# Substitutions in a minibinder against a cyanobacterial glycosyltransferase

The starting design is a helical minibinder of 78 residues that rests mainly its second and third helices against a glycosyltransferase family 1 protein from Cyanobacteriota.

Target sequence: MIRKDKPIAKIIEILKDYTKLSDQKCELVLGVPFWQKPKDLDNLGVKMYDTTTEKQYLDLLNEVDILVAYYEKHRYYYRTSGVLSDAACCGCYVITSDYPVLRHQVNWPVSVGSTFKTFDEIPSLLDEAISYIREHGQDNQWLWREKRTAEEIATVFSKGNRE

Starting design: MSRMERIYRAIKKILEEHRDKLSPEDVEDLEELAEDMKEDMEEGIDDIDDEDVVNMLLMIEDIISGIKSLSEFGLSLN

Folding the sequences together gives this model.
Amino acid sequence: MIRKDKPIAKIIEILKDYTKLSDQKCELVLGVPFWQKPKDLDNLGVKMYDTTTEKQYLDLLNEVDILVAYYEKHRYYYRTSGVLSDAACCGCYVITSDYPVLRHQVNWPVSVGSTFKTFDEIPSLLDEAISYIREHGQDNQWLWREKRTAEEIATVFSKGNRE
Amino acid sequence: MSRMERIYRAIKKILEEHRDKLSPEDVEDLEELAEDMKEDMEEGIDDIDDEDVVNMLLMIEDIISGIKSLSEFGLSLN
């Protein structure tokens, strides 16, 4: 019957439509480890980059301006994503699923992204991302990275404990 | 007791004792977080890693920063 991984295809369709309709020049790319690549992705007609190695993965993150990442609620409502952290540390604006921990992750200590509850919100969030990048460049991502070292995080909890 | 259970109980205690001091959005976030953790624990799922714990605690600390510290709810980075 119909596979449950169809949400990825829907998101890619929305992103393809955005690149065609937007006044801004945008390029859509898909990063995936090719050894894990589902057959369904080959049929979507989108440019793909292999992210099997850490170098390939980080090279791609350093080349893109905006990361769009969907996470399933049952896996990520209280779990975090290393990909979002890596992308923010590489200077990306992050658009991801609106779950409490992920929402906090992209907005604390400074906003480096935004979240969606439905896929239909993604086009407006892309407009916001482009405006954000035009205004701030990558300055907030560098601050976010600086404030999220283990030493800085430990300071947050030490201050809370004292008070 | 597992880290999931400790975090779950701390969230329930925050909601029980301090609901009136929290925004509607924060209450909703904490309630849904607790319910999802409860469902996973009932299925025997206990697979959170250190990054999950840190980020959950950062979020919870931000929510309660004007009320109490996380140590008063039995939570810590360790």
């Amino acid at each position: 019957m119909i596979r449950k991984d169809k949400p990825i295809a829907k998101i890619i369709e929305i992103l393809k439509d955005y690149t065609k309709l937007s006044d801004q020049k945008c390029e859509l790319v898909l990063g995936v480890p090719f050894w894990q690549k589902p057959k369904d992705l080959d049929n979507l007609g989108v440019k793909m980059y292999d992210t099997t190695t850490e170098k390939q993965y980080l090279d791609l993150l350093n080349e893109v301006d905006i990361l769009v990442a969907y996470y399933e609620k049952h896996r990520y409502y209280y779990r975090t994503s290393g990909v979002l952290s890596d992308a923010a540390c590489c200077g990306c604006y992050v658009i991801t699923s609106d779950y409490p921990v992920l929402r906090h992750q992209v907005n604390w200590p400074v906003s480096v992204g935004s979240t969606f509850k439905t896929f239909d919100e993604i086009p407006s969030l892309l407009d916001e991302a482009i405006s954000y990048i035009r205004e701030h460049g990558q300055d907030n991502q560098w601050l976010w990275r600086e404030k999220r070292t283990a030493e800085e995080i430990a300071t947050v909890f030490s201050k809370g404990n004292r008070e | 007791m597992s880290r999931m259970e400790r975090i779950y109980r701390a969230i329930k205690k925050i909601l029980e004792e301090h609901r009136d001091k929290l925004s509607p959005e924060d209450v909703e976030d904490l309630e849904e977080l607790a319910e999802d953790m409860k469902e996973d624990m009932e299925e025997g799922i206990d697979d959170i890693d250190d990054e999950d714990v840190v980020n959950m605690l950062l979020m919870i600390e931000d929510i309660i920063s004007g009320i109490k510290s996380l140590s008063e709810f039995g939570l810590s980075l360790n």

Binder residues L33, D36, M37, D40 and M56 gather around target Y78, which sits in a loop. D40 hydrogen bonds to this tyrosine and forms a salt bridge with target R79. On helix 3, N55 hydrogen bonds to target R148, M59 lies against target P100, V101 and H104, and D62 meets target H104 and W108. The binder's tail reaches target F157.

Every structure and effect on binding described here is a computed estimate, and none is measured. Each variant is compared with the parent sequence, the best design up to that point. Residues belong to the binder unless marked as the target's.

## 1. M37A and M56F

M37A with M56F is strongly disfavored by the calculation. Both methionines touch target Y78 in the parent sequence, whereas the variant cannot be placed reliably on the target. Alanine may leave a gap beside the tyrosine, or phenylalanine may crowd it. Neither substitution is kept.

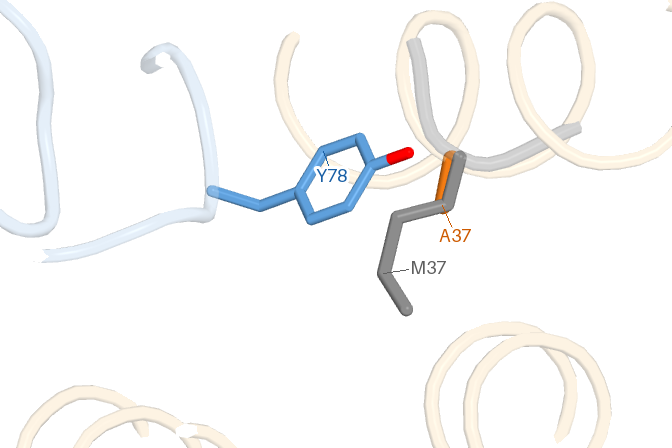
M37A beside target Y78, overlaid on the parent's pose, with the old side chain gray, the new one orange and the target blue. The close-ups each come from a single predicted structure, whose polar contacts are dashed; some don't hold up in repeat predictions, and the text doesn't count them.

## 2. E43N, D52S and M56L

The variant with E43N, D52S and M56L outperforms the starting design in silico by a wide margin and becomes the parent sequence. On helix 3, S52 preserves the aspartate's contact with target R79 and its hydrogen bond to the backbone of target T80. L56 meets target V101, where methionine meets target Y78. Position 43 makes no lasting contact in either form, and L33 gains target P100. A better fit of helix 3 is a plausible cause, though no single substitution can be credited.

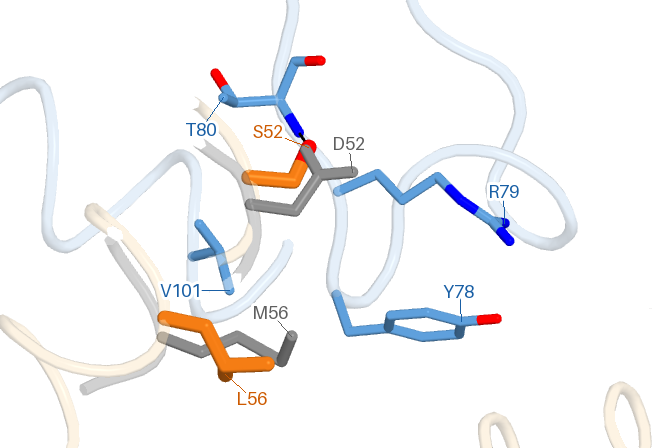
D52S and M56L with target Y78, R79, T80 and V101.

## 3. I48L, E61K and D62H

Together, I48L, E61K and D62H are predicted to be harmless but no help, so the parent sequence stands. Loop residue L48 touches target Y78 as isoleucine does, and position 61 stays at the fringe. H62 keeps the hydrogen bond to target H104 and adds one to target E151. The binder shifts, and its new contacts may simply offset those it loses along helix 2.

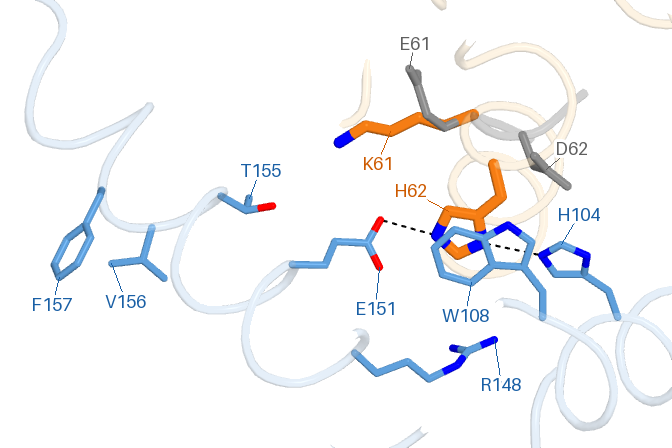
D62H and E61K near target H104, W108, E151 and T155.

## 4. D36F and N55D

D36F with N55D leaves the design about as likely to bind, by the model, and is not adopted. F36 on helix 2 retains target Y77 and Y78 and extends to target K73 and H74. D55 replaces a hydrogen bond to target R148 with a salt bridge and also bonds to target H104. Both side chains appear tolerated, but losses elsewhere, including M59 against target V101, may cancel the gains.

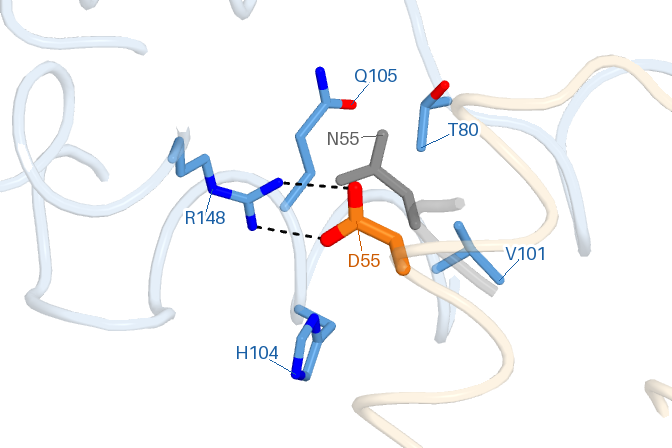
N55D among target T80, H104, Q105 and R148.

## 5. D29I and K68A

The pair D29I and K68A is expected to help and is carried forward. On helix 2, I29 gives up the salt bridge to target R103 but stays against target P100, whose nonpolar ring plausibly suits isoleucine better than aspartate. Position 68 has no stable contact before or after. Its neighbor S69 does gain a hydrogen bond to the backbone of target G160, so the tail may also contribute.

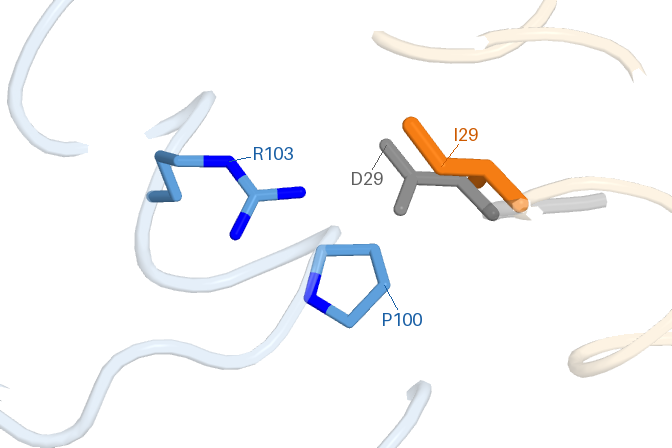
D29I beside target P100 and R103.

## 6. D40G and E51D

D40G with E51D is predicted to be very harmful, and both are dropped. Glycine has no side chain to bond with target Y78 or pair with target R79, and it may also loosen helix 2. On helix 3, D51 keeps the charge of glutamate but seems too short, losing the hydrogen bond to target S85 and only grazing target T80.

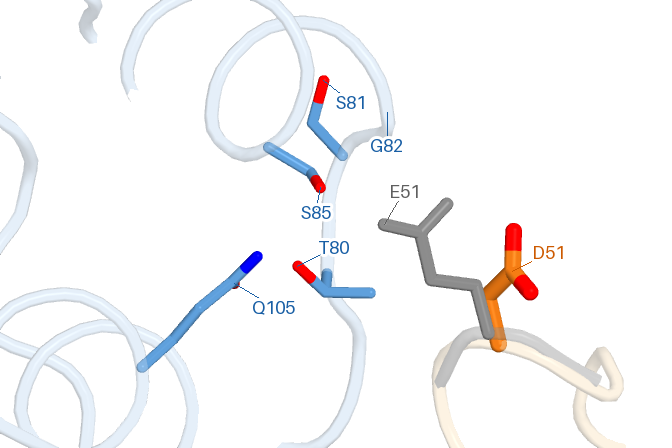
E51D near target T80, S85 and Q105.

## 7. D40F, M59L and E61Q

Combining D40F, M59L and E61Q makes the design much less likely to bind, by the model. F40 lies against target K73, H74, Y77 and Y78 but cannot make the aspartate's polar bonds. On helix 3, L59 loses target V101 and Q61 loses target F157. Broader aromatic contact apparently does not cover these losses, and the parent sequence is retained.

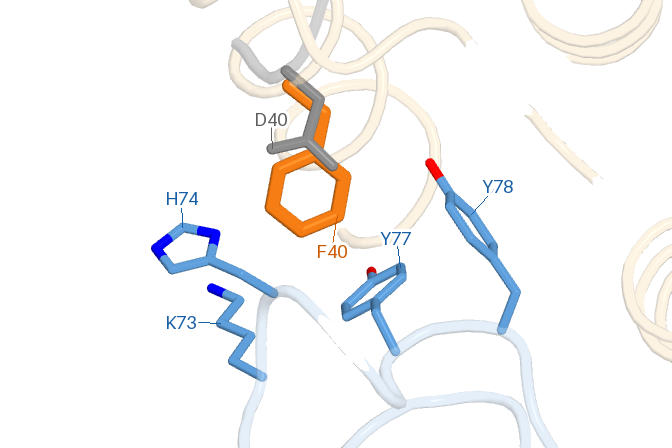
D40F with target K73, H74, Y77 and Y78, the parent overlaid on the variant's pose.

## 8. E32Q, D49P and L77F

The variant carrying E32Q, D49P and L77F underperforms in silico and is set aside. As the binder shifts, Q32 on helix 2 leaves target Y77 for target P100 and R103. In the loops, P49 loses a faint contact with target R79, and F77 lacks the leucine's contact with target F157. D36 also parts from target Y78, so the cost may be spread over several sites.

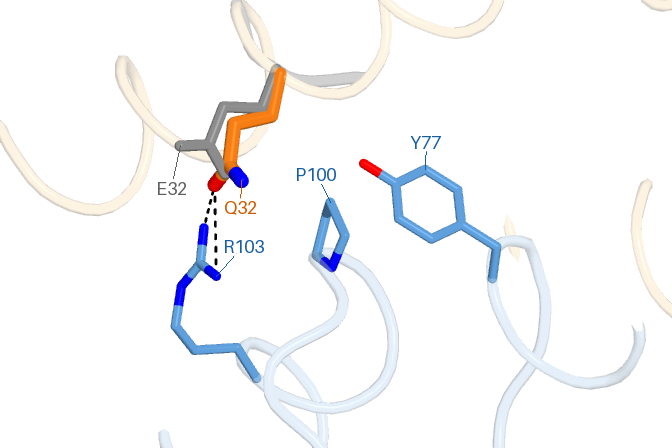
E32Q with target Y77, P100 and R103, the parent overlaid on the variant's pose.

## 9. E32R, N55L and L57V

E32R, N55L and L57V together are expected to hurt badly, and none is kept. R32 brings a positive charge close to target K73, which is likely repulsive. L55 touches a broad patch but cannot hydrogen bond to target R148, and the shorter V57 no longer reaches target F157. The binder also moves, and any of these changes could account for the decline.

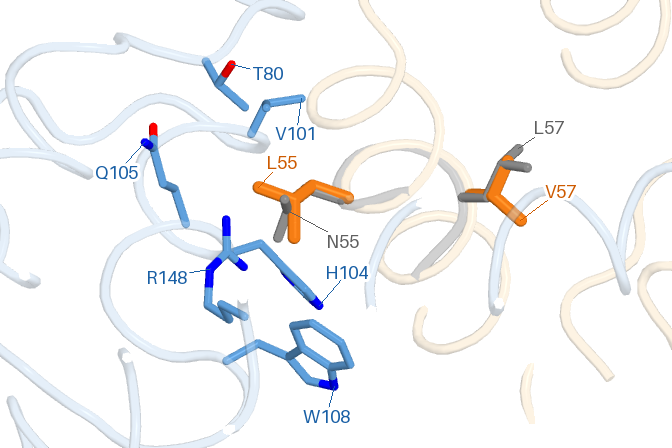
N55L and L57V with target T80, H104, Q105 and R148, the parent overlaid on the variant's pose.

## 10. N55L and L70V

N55L paired with L70V is heavily disfavored by the calculation, leaving the parent sequence in place. In the parent, N55 bonds to target R148 and L70 in the tail rests on target F157. The variant has no dependable placement to compare. This second poor result with L55 suggests that the site prefers a polar side chain, although leucine has companions both times.

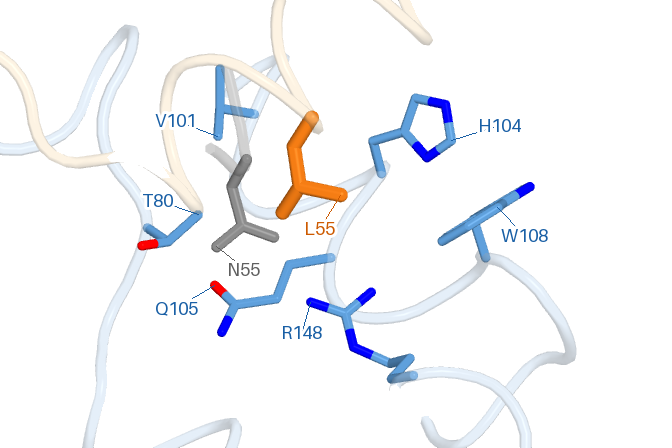
N55L with target T80, H104, Q105 and R148.

## 11. D36M and E61K

D36M with E61K is favored by the calculation and gives the new parent sequence. M36 lies against target Y77 and Y78 as aspartate does, and a flexible nonpolar chain should suit those rings better. K61 leaves target F157 and just brushes target E151 and T155.

The binder shifts so that I29 reaches target H104, while E32 trades target Y77 for target P100 and a salt bridge with target R103. D40 loses its salt bridge to target R79 but still bonds to target Y78. E61K also appears in the neutral variant 3, which hints at a role for M36 without isolating it.

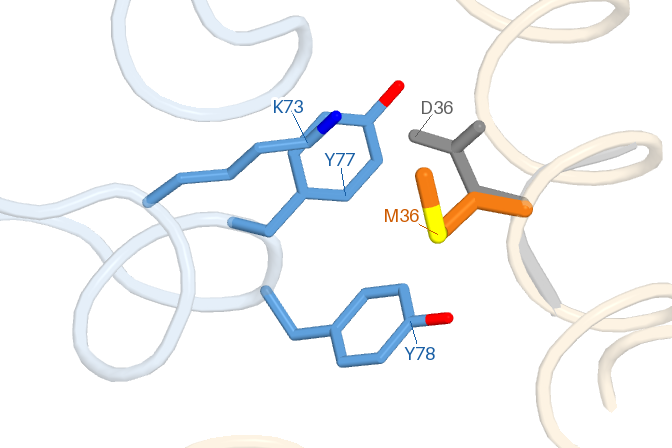
D36M with target K73, Y77 and Y78, the earlier binder overlaid on the variant's pose.

## 12. I29V and D49S

I29V with D49S is predicted to be roughly neutral and is not carried forward. The smaller V29 holds target P100 but loses target H104, and S49 gives up a salt bridge to target R79. Both lost contacts therefore seem dispensable in this setting.

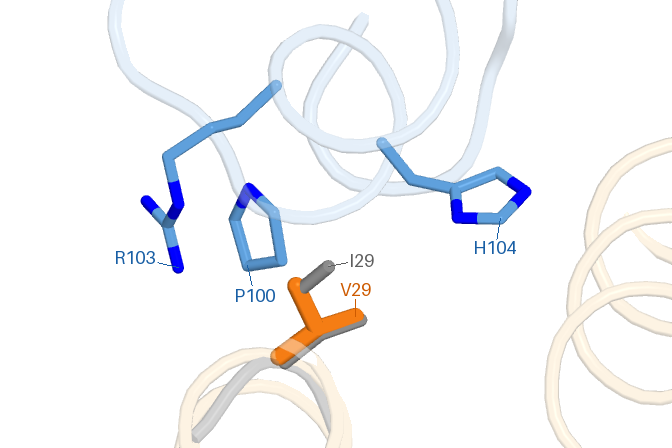
I29V near target P100, R103 and H104.

## 13. D40I and L77E

With D40I and L77E, the design greatly underperforms in silico, so the parent sequence is unchanged. I40 touches target Y78 but cannot hydrogen bond to it. The binder shifts, and E32 switches its salt bridge from target R103 to target K73. Binder position 77 has no lasting contact in either form, which makes the lost bond at position 40 the likelier cause.

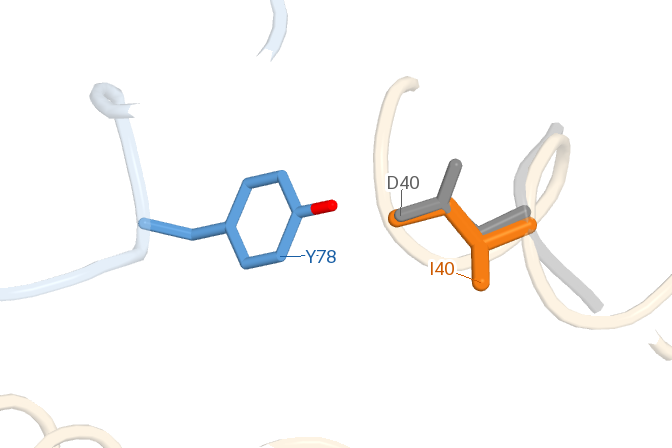
D40I beside target Y78, the parent overlaid on the variant's pose.

## 14. M37S, D40Y and L56V

The combination of M37S, D40Y and L56V is expected to hurt and is not kept. All three positions still meet target Y78. S37 exchanges packing for a side-chain hydrogen bond, Y40 does the reverse, and V56 offers a smaller nonpolar surface. The serine's new bond apparently cannot make up for what is removed around the ring.

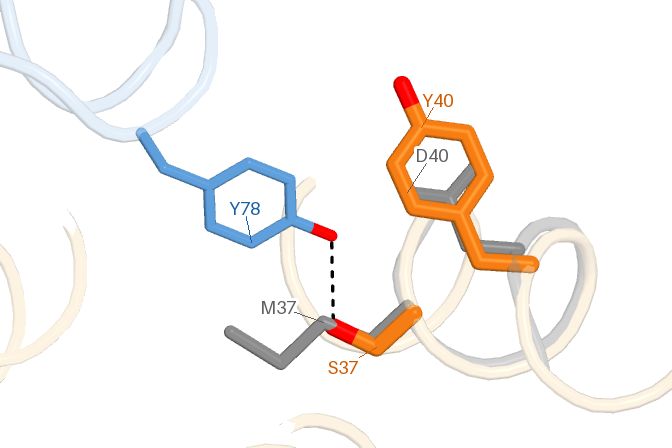
M37S and D40Y around target Y78.

## 15. I29P and N55H

I29P with N55H is far less likely to bind, by the model, and is discarded. P29 only skims target Y77 and P100, and proline may distort helix 2. H55 hydrogen bonds to target H104 and R148 in place of the asparagine's bonds to target T80. In the shifted pose, E32 and L33 both lose target P100, suggesting that helix 2 is less well seated.

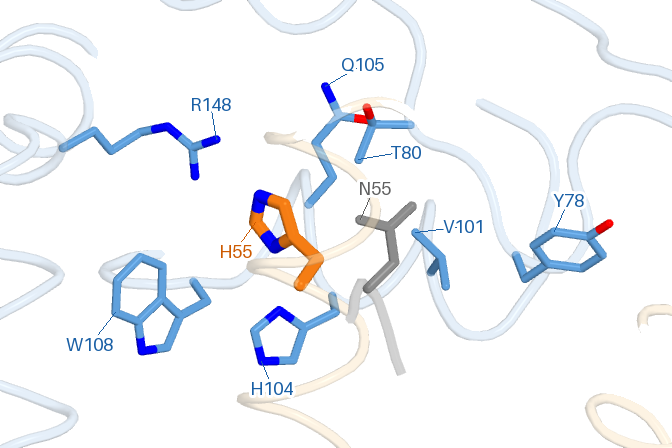
N55H with target T80, H104, Q105 and R148, the parent overlaid on the variant's pose.

## The final design

The best design is variant 11, which carries D29I, D36M, E43N, D52S, M56L, E61K and K68A. It far outperforms the starting design in silico, and its interface is predicted with confidence.

Final sequence: MSRMERIYRAIKKILEEHRDKLSPEDVEILEELAEMMKEDMENGIDDIDDESVVNLLLMIKDIISGIASLSEFGLSLN

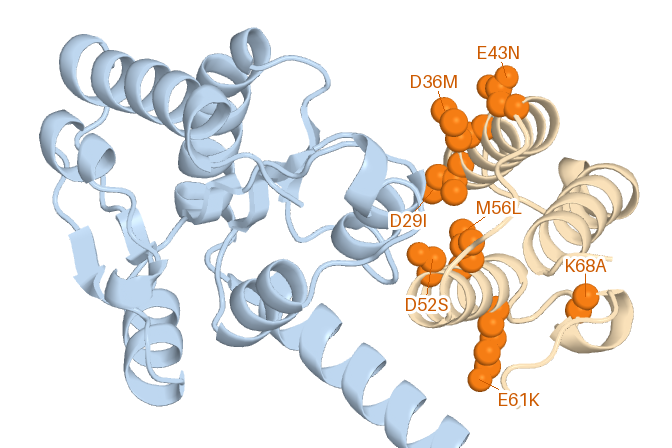
The whole final complex, with the target pale blue, the binder pale orange and side chains that differ from the start as orange spheres.

## What this target wants from a binder

The predictions favor a nonpolar surface around target Y77 and Y78, supplied by L33, M36, M37, I48 and L56. They also favor nonpolar cover for target P100, V101 and H104, from I29, L33 and M59, with valine apparently tolerated at position 29.

Polar side chains complete the modelled interface. The clearest preference is for D40, which hydrogen bonds to target Y78: every variant with glycine, phenylalanine, isoleucine or tyrosine there fares worse. Position 55, near target T80, seems to need a small polar residue such as asparagine or aspartate. At the edges, E32 pairs with target R103, E51 and S52 engage target R79, and D62 bonds to target H104.

The calculation disfavors variants that shrink M37, put leucine or histidine at 55, place arginine at 32 near target K73, or introduce proline at 29. Extra contacts alone do not ensure a predicted gain. Because the substitutions all come in groups, each preference for a single position remains an inference.